# A nanobody against a nuclear transport factor 2 family protein

The target is a nuclear transport factor 2 family protein from Pseudomonadota: MDVTLDSIERETEAILAVERRRQHALIAVDLGALDALFAEDLVHVHSTGRVHDKTALLRHIERKRGFIAIERGALTIRIEGAFAVMTGPMRSLMREADGSTAWMPSFVTQVLRRDAHGWRFISFQLTVDREA

The starting binder is a nanobody, numbered sequentially along its chain: QVQLQESGGGLVQPGGSLRLSCAASGSRISLLNMGWYRQAPGKQREQVATIYVFGSTNYADSVKGRFTISRDNAKNTVYLQMNSLKPEDTAVYYCNADLKLKNYGIYESWGQGTQVTVSS

The two are predicted to dock like this:
């Protein structure tokens, strides 16, 4: 058993760094960075129930170019072995078709897996917070 | 275990300003949600301002536009700039740090508090 306070903090720091890079890459439409952050077996579930694999999601991001800013509130992280579950609020400033911008509040569940190269996203599910 | 030390409280007249500081040790504040809470006599402790890990902020309605939370990761310190102070702001102000780790057991640390008194 090699779980210590210091190792948990290091893994938490690594997970938060990967999430920070995801946010920056979405805003910049940096597909290379997103490709490195998403596992090959990624499952992305949109609020509508539409499901994308990694390839379909990257194409979707490239076409929509929708993110202006992303804000996260308090995150809860559970690390178990090579897996982590991260949940918490996400507010996204989105580019609308009419040229205006709007904040879209949501709550997100993300699952990550650690391998030799670090943490990568394997699952993402967002529910829009219609009562915000 | 993170330890928090508040400073900067005192007596100030209505309309005045104070800047509270919270110096942290034992962990980097860049990993933590940091916040200020206050407790007035006879009242429950209430959230005043929070700054989350990625930099977004949240404020109590009663202080929006008057108070600003900020942090300096290099100094491992969080600040609360309090402007346009009112007698209703009189309270003990507490610094708070948290990281919600479900399987780890350590969620929160609190400072000892610093008194702010707004009086003529």
């Amino acid at each position: 058993m090699d779980v210590t306070l210091d190792s948990i903090e290091r893994e938490t720091e690594a997970i938060l760094a990967v999430e920070r890079r995801r946010q920056h890459a979405l805003i910049a439409v940096d597909l290379g960075a997103l490709d490195a952050l998403f596992a090959e077996d990624l499952v992305h579930v949109h609020s509508t129930g539409r499901v994308h694999d990694k390839t379909a999601l990257l194409r979707h991001i490239e076409r929509k170019r929708g993110f202006i800013a992303i804000e996260r509130g308090a995150l809860t992280i559970r690390i178990e072995g090579a897996f982590a579950v991260m949940t918490g609020p996400m507010r996204s400033l989105m580019r609308e078709a009419d040229g205006s911008t709007a904040w879209m509040p949501s709550f997100v569940t993300q699952v990550l897996r650690r391998d030799a190269h670090g943490w990568r996203f394997i699952s993402f599910q967002l529910t829009v917070d219609r009562e915000a | 275990q993170v330890q928090l030390q508040e400073s900067g409280g005192g007596l100030v007249q209505p309309g005045g300003s104070l800047r509270l500081s919270c110096a942290a040790s034992g962990s980097r504040i860049s990993l933590l949600n940091m916040g200020w809470y206050r407790q007035a006599p006879g009242k429950q402790r209430e959230q005043v301002a929070t700054i989350y890990v990625f930099g977004s902020t949240n404020y109590a309605d009663s202080v929006k536009g008057r108070f600003t939370i900020s942090r300096d990761n290099a100094k491992n310190t969080v600040y609360l700039q309090m402007n346009s102070l009112k007698p209703e702001d009189t309270a003990v102000y507490y610094c708070n740090a948290d990281l919600k780790l479900k399987n780890y057991g350590i969620y929160e640390s609190w400072g000892q508090g610093t008194q702010v008194t707004v009086s003529s």

The structures here are computed, and so is the direction of every binding change; no measurement has confirmed either.

## The CDR2 loop and its CDR1 neighbor

Round 1. Can L31G together with Y52E be regarded as beneficial for engagement of the target? In the starting design, our first baseline, L31 in CDR1 rests against the target's E13, and Y52 in CDR2 covers the target's G73 and A74.

Prediction: no, the pair is strongly detrimental, and the baseline stays. The model no longer finds a dependable placement for the binder, so there are no new contacts to read. Glycine removes a whole side chain and glutamate puts a charge where an aromatic ring lay over small residues. Either could plausibly hurt, and the round cannot separate them.

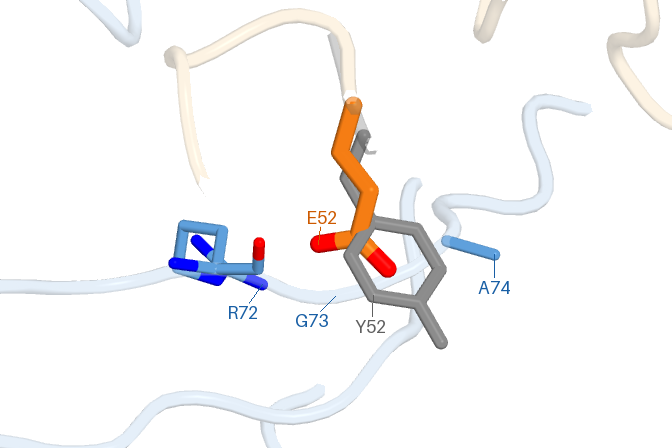
Y52E in CDR2, near the target's R72, G73 and A74, with the old side chain in gray, the new one in orange and the target's residues in blue. Throughout, dashed lines are the polar contacts of just the one model drawn; only those that persist from model to model count as bonds in the text.

Round 2. True or false: V53A would boost the binder's affinity for the target. V53, also in CDR2, makes only light contact with the target's L16 and R20.

Prediction: false; affinity goes down, and by a large margin. The baseline is unchanged. Again the binder loses its well-defined position. Alanine is smaller and offers less nonpolar surface, which may matter here, but contacts this light do not explain so large a drop.

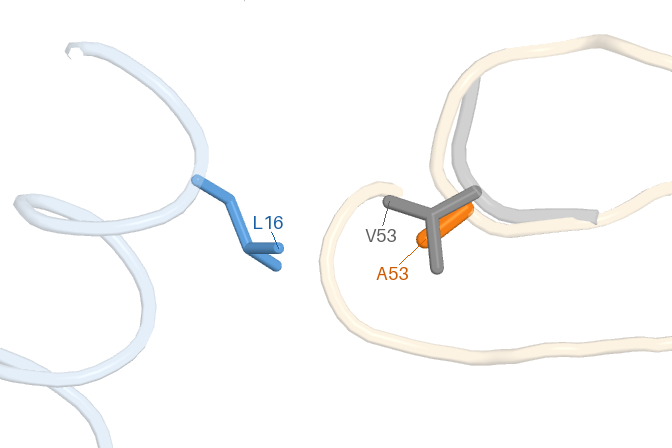
V53A in CDR2, beside the target's L16.

Round 3. I was wondering whether you might tell me if the Y52Q and S56D change makes this a weaker binder of the target. Y52 still covers G73 and A74. S56, at the far end of CDR2, lies against the target's E71, and its side chain hydrogen-bonds to the backbone of R72.

Prediction: yes, a much weaker binder, so the baseline stands. No trustworthy pose comes back. One likely contributor is charge, since aspartate would sit near the target's own acidic E71. Glutamine also gives up the aromatic ring, and the two effects arrive together.

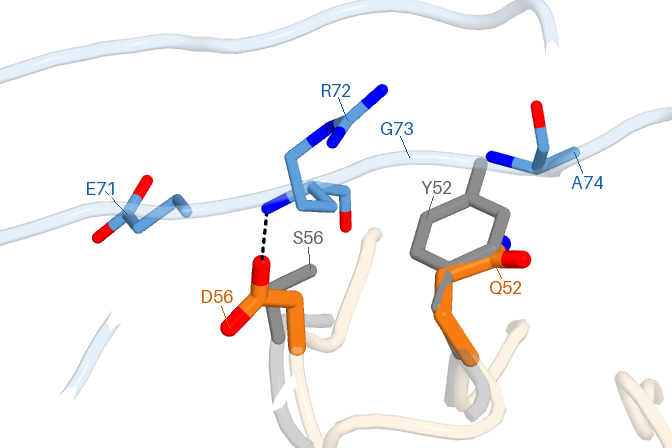
Y52Q and S56D in CDR2, near the target's E71, R72, G73 and A74.

## The CDR3 stretch

Round 4. Could you kindly advise me whether Y104I weakens or strengthens the grip of this binder on the target? Y104, late in CDR3, leans on the target's I8.

Prediction: neither, the grip is essentially unchanged, and the mutation is not carried forward. I104 still leans on I8. Elsewhere S27 and L31 pick up contacts with the target's E9, while L99 lets go of T12. Presumably one nonpolar surface against I8 serves about as well as another.

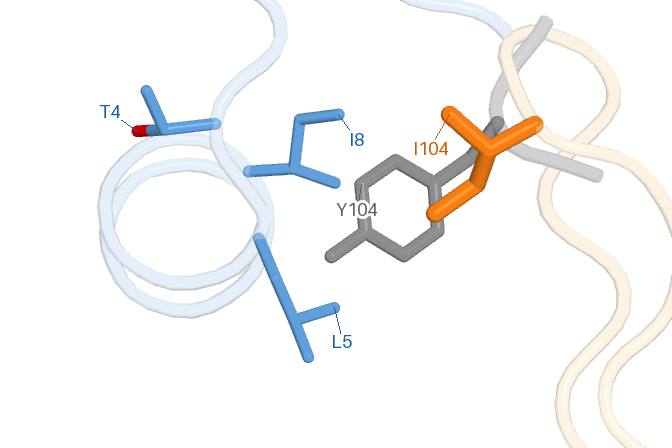
Y104I in CDR3, near the target's T4, L5 and I8.

Round 5. Say what K100V does to the interaction with the target. K100 in CDR3 lies along the target's T76, and its backbone pairs with the backbone of I77.

Prediction: it tightens the interaction, and K100V joins the baseline. V100 keeps the backbone pairing with I77 and now touches L75. In CDR1, R28, S30 and L31 gain contacts with the target's E13 or E9, while L99 and Y104 lose theirs with T12 and I8. A compact nonpolar side chain probably suits this spot better than a long charged one.

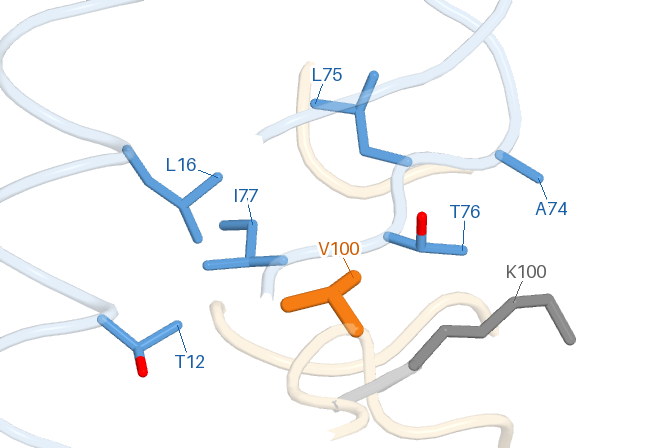
K100V in CDR3, near the target's T12, L16, A74, L75, T76 and I77.

Round 6. Hey, L101Y: good idea or bad idea for binding? In the new baseline, L101 in CDR3 nestles against the target's I8 and I79.

Prediction: neither, really. Binding holds steady, and L101 stays. Y101 reaches L5, I8, E9 and T12, and hydrogen-bonds to E9. Meanwhile R28 loses its packing on E13, V100 its touch on L75 and K102 its contact with R78. The new contacts may simply be offset by the lost ones.

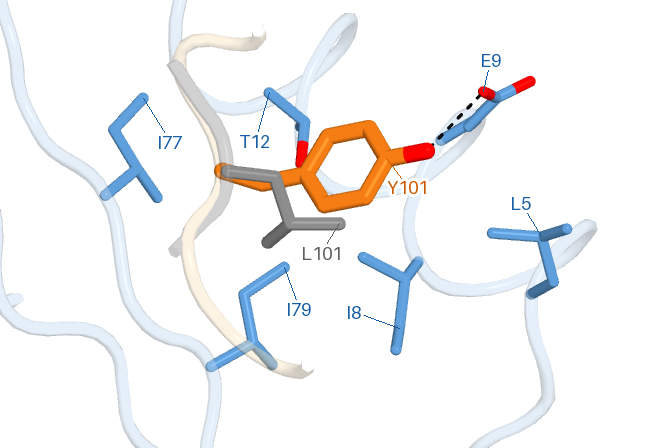
L101Y in CDR3, near the target's L5, I8, E9, T12, I77 and I79.

## CDR1 and CDR2 against the helices

Round 7. Can S27N with L31Q be regarded as beneficial for engagement of the target? Both sit in CDR1. S27 grazes the target's E9, while L31 packs against E9, T12 and E13.

Prediction: no, it is detrimental, and neither mutation is kept. N27 still only grazes E9. Q31 gains hydrogen bonds to E13 and to the backbone of E9, yet R28 loses its salt bridge with E13. That lost charge pairing may outweigh the new polar contacts, though the round cannot say which mutation is responsible.

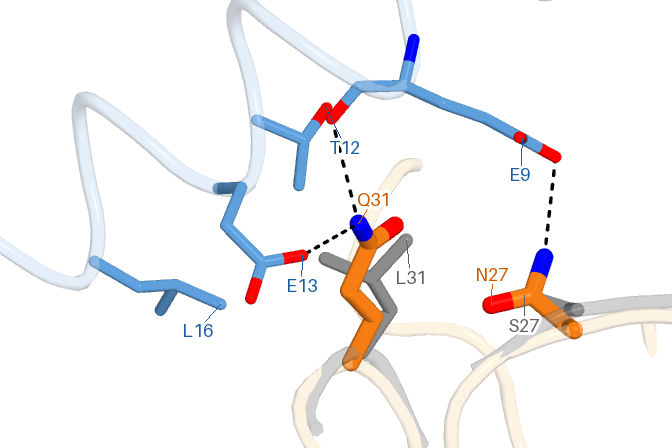
S27N and L31Q in CDR1, near the target's E9, T12, E13 and L16.

Round 8. True or false: Y52L plus F54M would boost the binder's affinity for the target. Y52 covers G73 and A74. F54, at the tip of CDR2, fills a site lined by the target's L16, E19, R20, R72 and L75.

Prediction: false; affinity stays level, and the baseline does too. L52 keeps G73 but not A74, and M54 keeps everything except L16, which V53 now touches instead. Both replacements are nonpolar, which probably helps explain why the pair is tolerated.

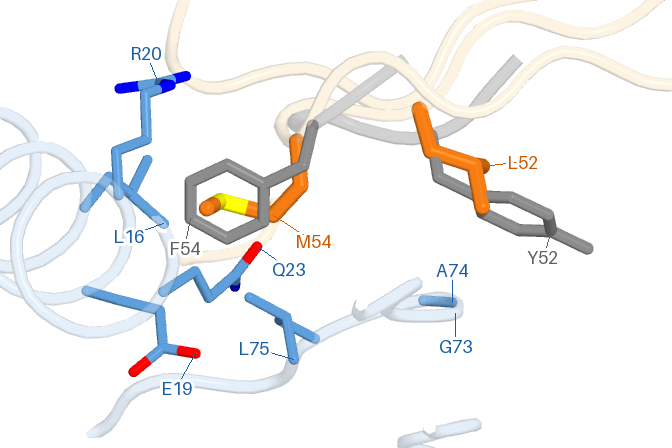
Y52L and F54M in CDR2, near the target's L16, E19, R20, Q23, G73, A74 and L75.

Round 9. I was wondering whether you might tell me if the V53I and N103S change makes this a weaker binder of the target. V53 brushes L16, R20 and L75. N103 in CDR3 packs on I8, and its side chain hydrogen-bonds to the backbone of I79.

Prediction: yes, a weaker binder, and the baseline holds. I53 packs on L16, and S103 keeps the hydrogen bond to I79 but not the contact with I8. Serine's shorter side chain may fill less space there, although the share owed to V53I is unknown.

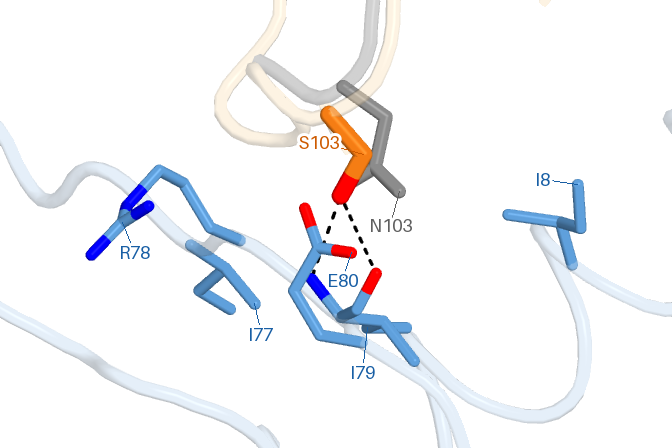
N103S in CDR3, near the target's I8, I77, R78, I79 and E80.

Round 10. Could you kindly advise me whether L31I with F54L weakens or strengthens the grip of this binder on the target? L31 packs on E9, T12 and E13; F54 still fills its site among L16, E19, R20, R72 and L75.

Prediction: it strengthens the grip, and both mutations enter the baseline. I31 and L54 touch the same target residues as before. Around them, S30 now packs on E13, V53 on L16 and N103 on R78. The smaller leucine and the reshaped isoleucine may let the neighbors settle closer, but credit cannot be divided.

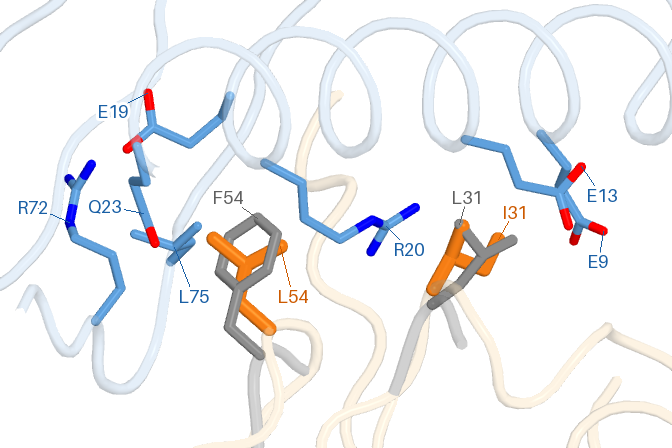
L31I in CDR1 and F54L in CDR2, near the target's E9, E13, E19, R20, Q23, R72 and L75.

Round 11. Say what S30R and S56P do to the interaction with the target. S30 in CDR1 packs on E13 and hydrogen-bonds to it. S56 hydrogen-bonds through its side chain to the backbone of R72.

Prediction: they loosen the interaction severely, and the baseline is kept. The binder has no reliable predicted position. Proline's side chain cannot form the hydrogen bond that S56 makes, which is a likely cost. What S30R contributes cannot be told apart.

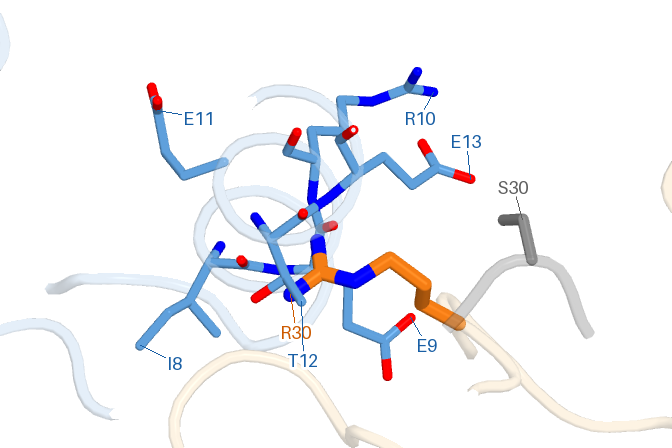
S30R in CDR1, laid onto the earlier design's pose, near the target's I8, E9, R10, E11, T12 and E13.

## Across all three loops

Round 12. Hey, I29F along with L101N: good idea or bad idea for binding? I29 in CDR1 has no steady contact with the target, and L101 packs on I8 and I79.

Prediction: good idea, affinity rises, and both mutations are carried forward. F29 still touches nothing on the target steadily. N101 packs on I8 and T12 and hydrogen-bonds to T12, while R28 gains contacts with E9 and R10. The polar match with T12 may help, but I29F could also contribute indirectly.

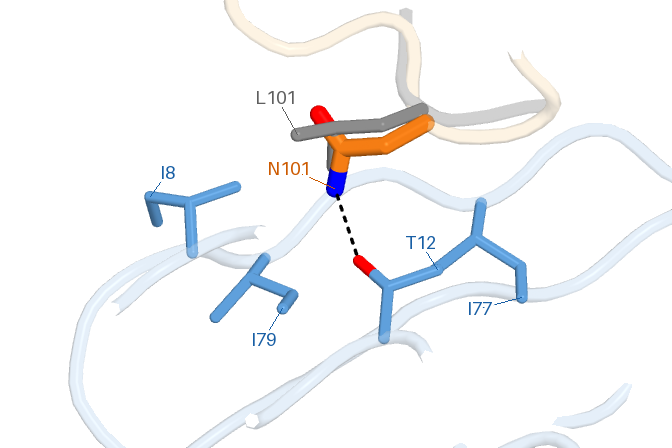
L101N in CDR3, near the target's I8, T12, I77 and I79.

Round 13. Can Y52K be regarded as beneficial for engagement of the target? Y52 remains over G73 and A74, this time mutated alone.

Prediction: no, it is detrimental, and Y52 stays. K52 touches the same two residues, so the contacts do not account for the loss. A plausible reason is that a charged, flexible chain covers this small nonpolar patch less well than an aromatic ring.

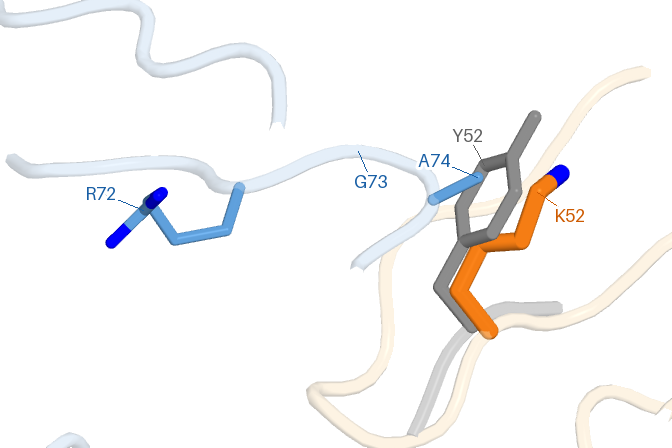
Y52K in CDR2, near the target's R72, G73 and A74.

Round 14. True or false: N33S plus N103G would boost the binder's affinity for the target. N33 in CDR1 grazes A74. N103 packs on R78 and I79, with its side chain hydrogen-bonded to the backbone of I79.

Prediction: false; affinity goes down, and the baseline is unchanged. S33 has no steady contact, and G103 merely skims I77 and R78. Glycine has no side chain to make the hydrogen bond to I79, a probable part of the loss.

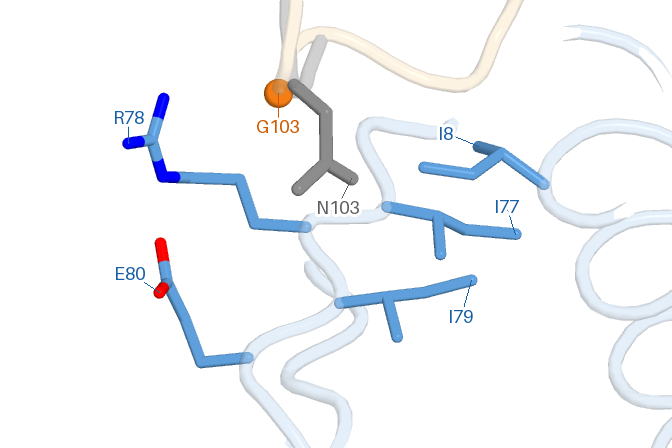
N103G in CDR3, near the target's I8, I77, R78, I79 and E80.

Round 15. I was wondering whether you might tell me if the R28F and L54F change makes this a weaker binder of the target. R28 in CDR1 forms salt bridges with D6 and E13 and also touches E9 and R10. L54 packs on L16, R20, R72 and L75.

Prediction: yes, a weaker binder, and neither mutation is kept. F54 holds its contacts and regains E19, but F28 keeps only E9. Losing a positive charge among acidic residues is the likelier cost, though the round does not isolate it.

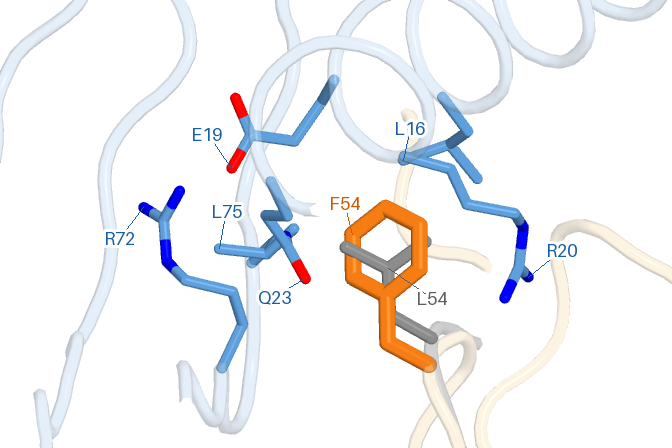
L54F in CDR2, near the target's L16, E19, R20, Q23, R72 and L75.

Round 16. Could you kindly advise me whether Y52H weakens or strengthens the grip of this binder on the target? Y52 still lies over G73 and A74.

Prediction: it weakens the grip, so Y52 remains. H52 keeps both contacts, while L54 nearby loses R20. Histidine is aromatic too, but smaller and more polar, which may suit the patch less well.

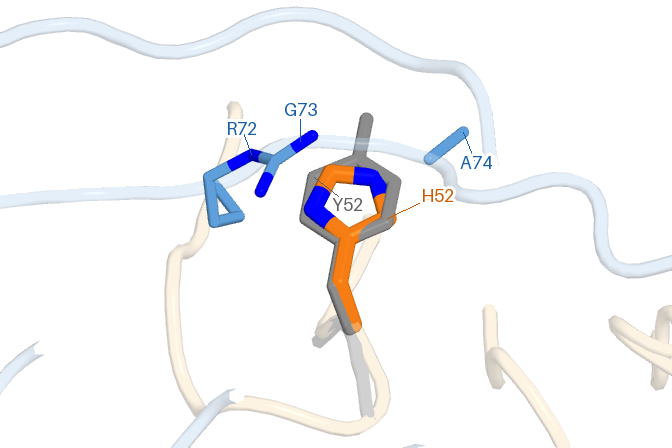
Y52H in CDR2, near the target's R72, G73 and A74.

## The complete interface

The overall best is the baseline from round 12, carrying I29F, L31I, F54L, K100V and L101N. It is predicted to bind far better than the starting design, with a confidently modelled interface: QVQLQESGGGLVQPGGSLRLSCAASGSRFSILNMGWYRQAPGKQREQVATIYVLGSTNYADSVKGRFTISRDNAKNTVYLQMNSLKPEDTAVYYCNADLVNKNYGIYESWGQGTQVTVSS

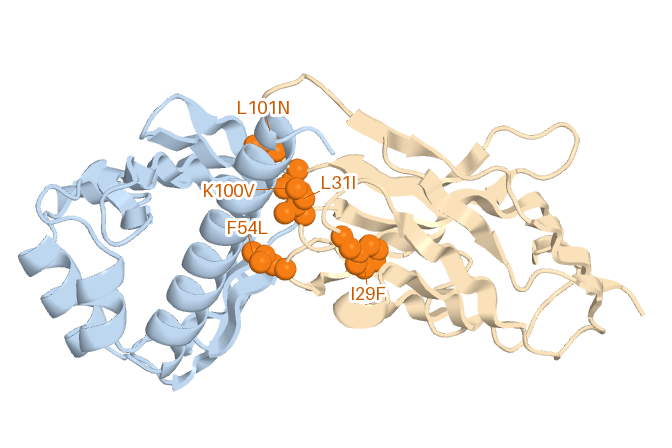
The whole final complex, with the target in pale blue, the binder in pale orange and the side chains that differ from the start as orange spheres.

## What this target wants from a binder

The predictions favor a positive charge at R28, facing the target's acidic D6 and E13, and a branched nonpolar side chain at position 31, against E9, T12 and E13. Glycine and glutamine at 31 both did worse, though always in company.

In CDR2, keep Y52 over G73 and A74. Lysine and histidine each cost affinity on their own, and leucine was tolerated only alongside F54M. Keep V53, since alanine alone was very costly. Position 54 wants a nonpolar side chain; leucine belongs to the best design, but its advantage over phenylalanine was never isolated. S56 is best left able to hydrogen-bond to the backbone of R72, as both rounds that changed it failed badly.

In CDR3, a compact nonpolar V100 is favored over lysine. Position 101 accepts leucine or tyrosine about equally, and asparagine appears in the best design, with I29F beside it. N103 should probably stay, while position 104 seems tolerant.

What to avoid, then, is charge over the G73 and A74 patch, an acidic residue near E71, and trimming side chains that already fit.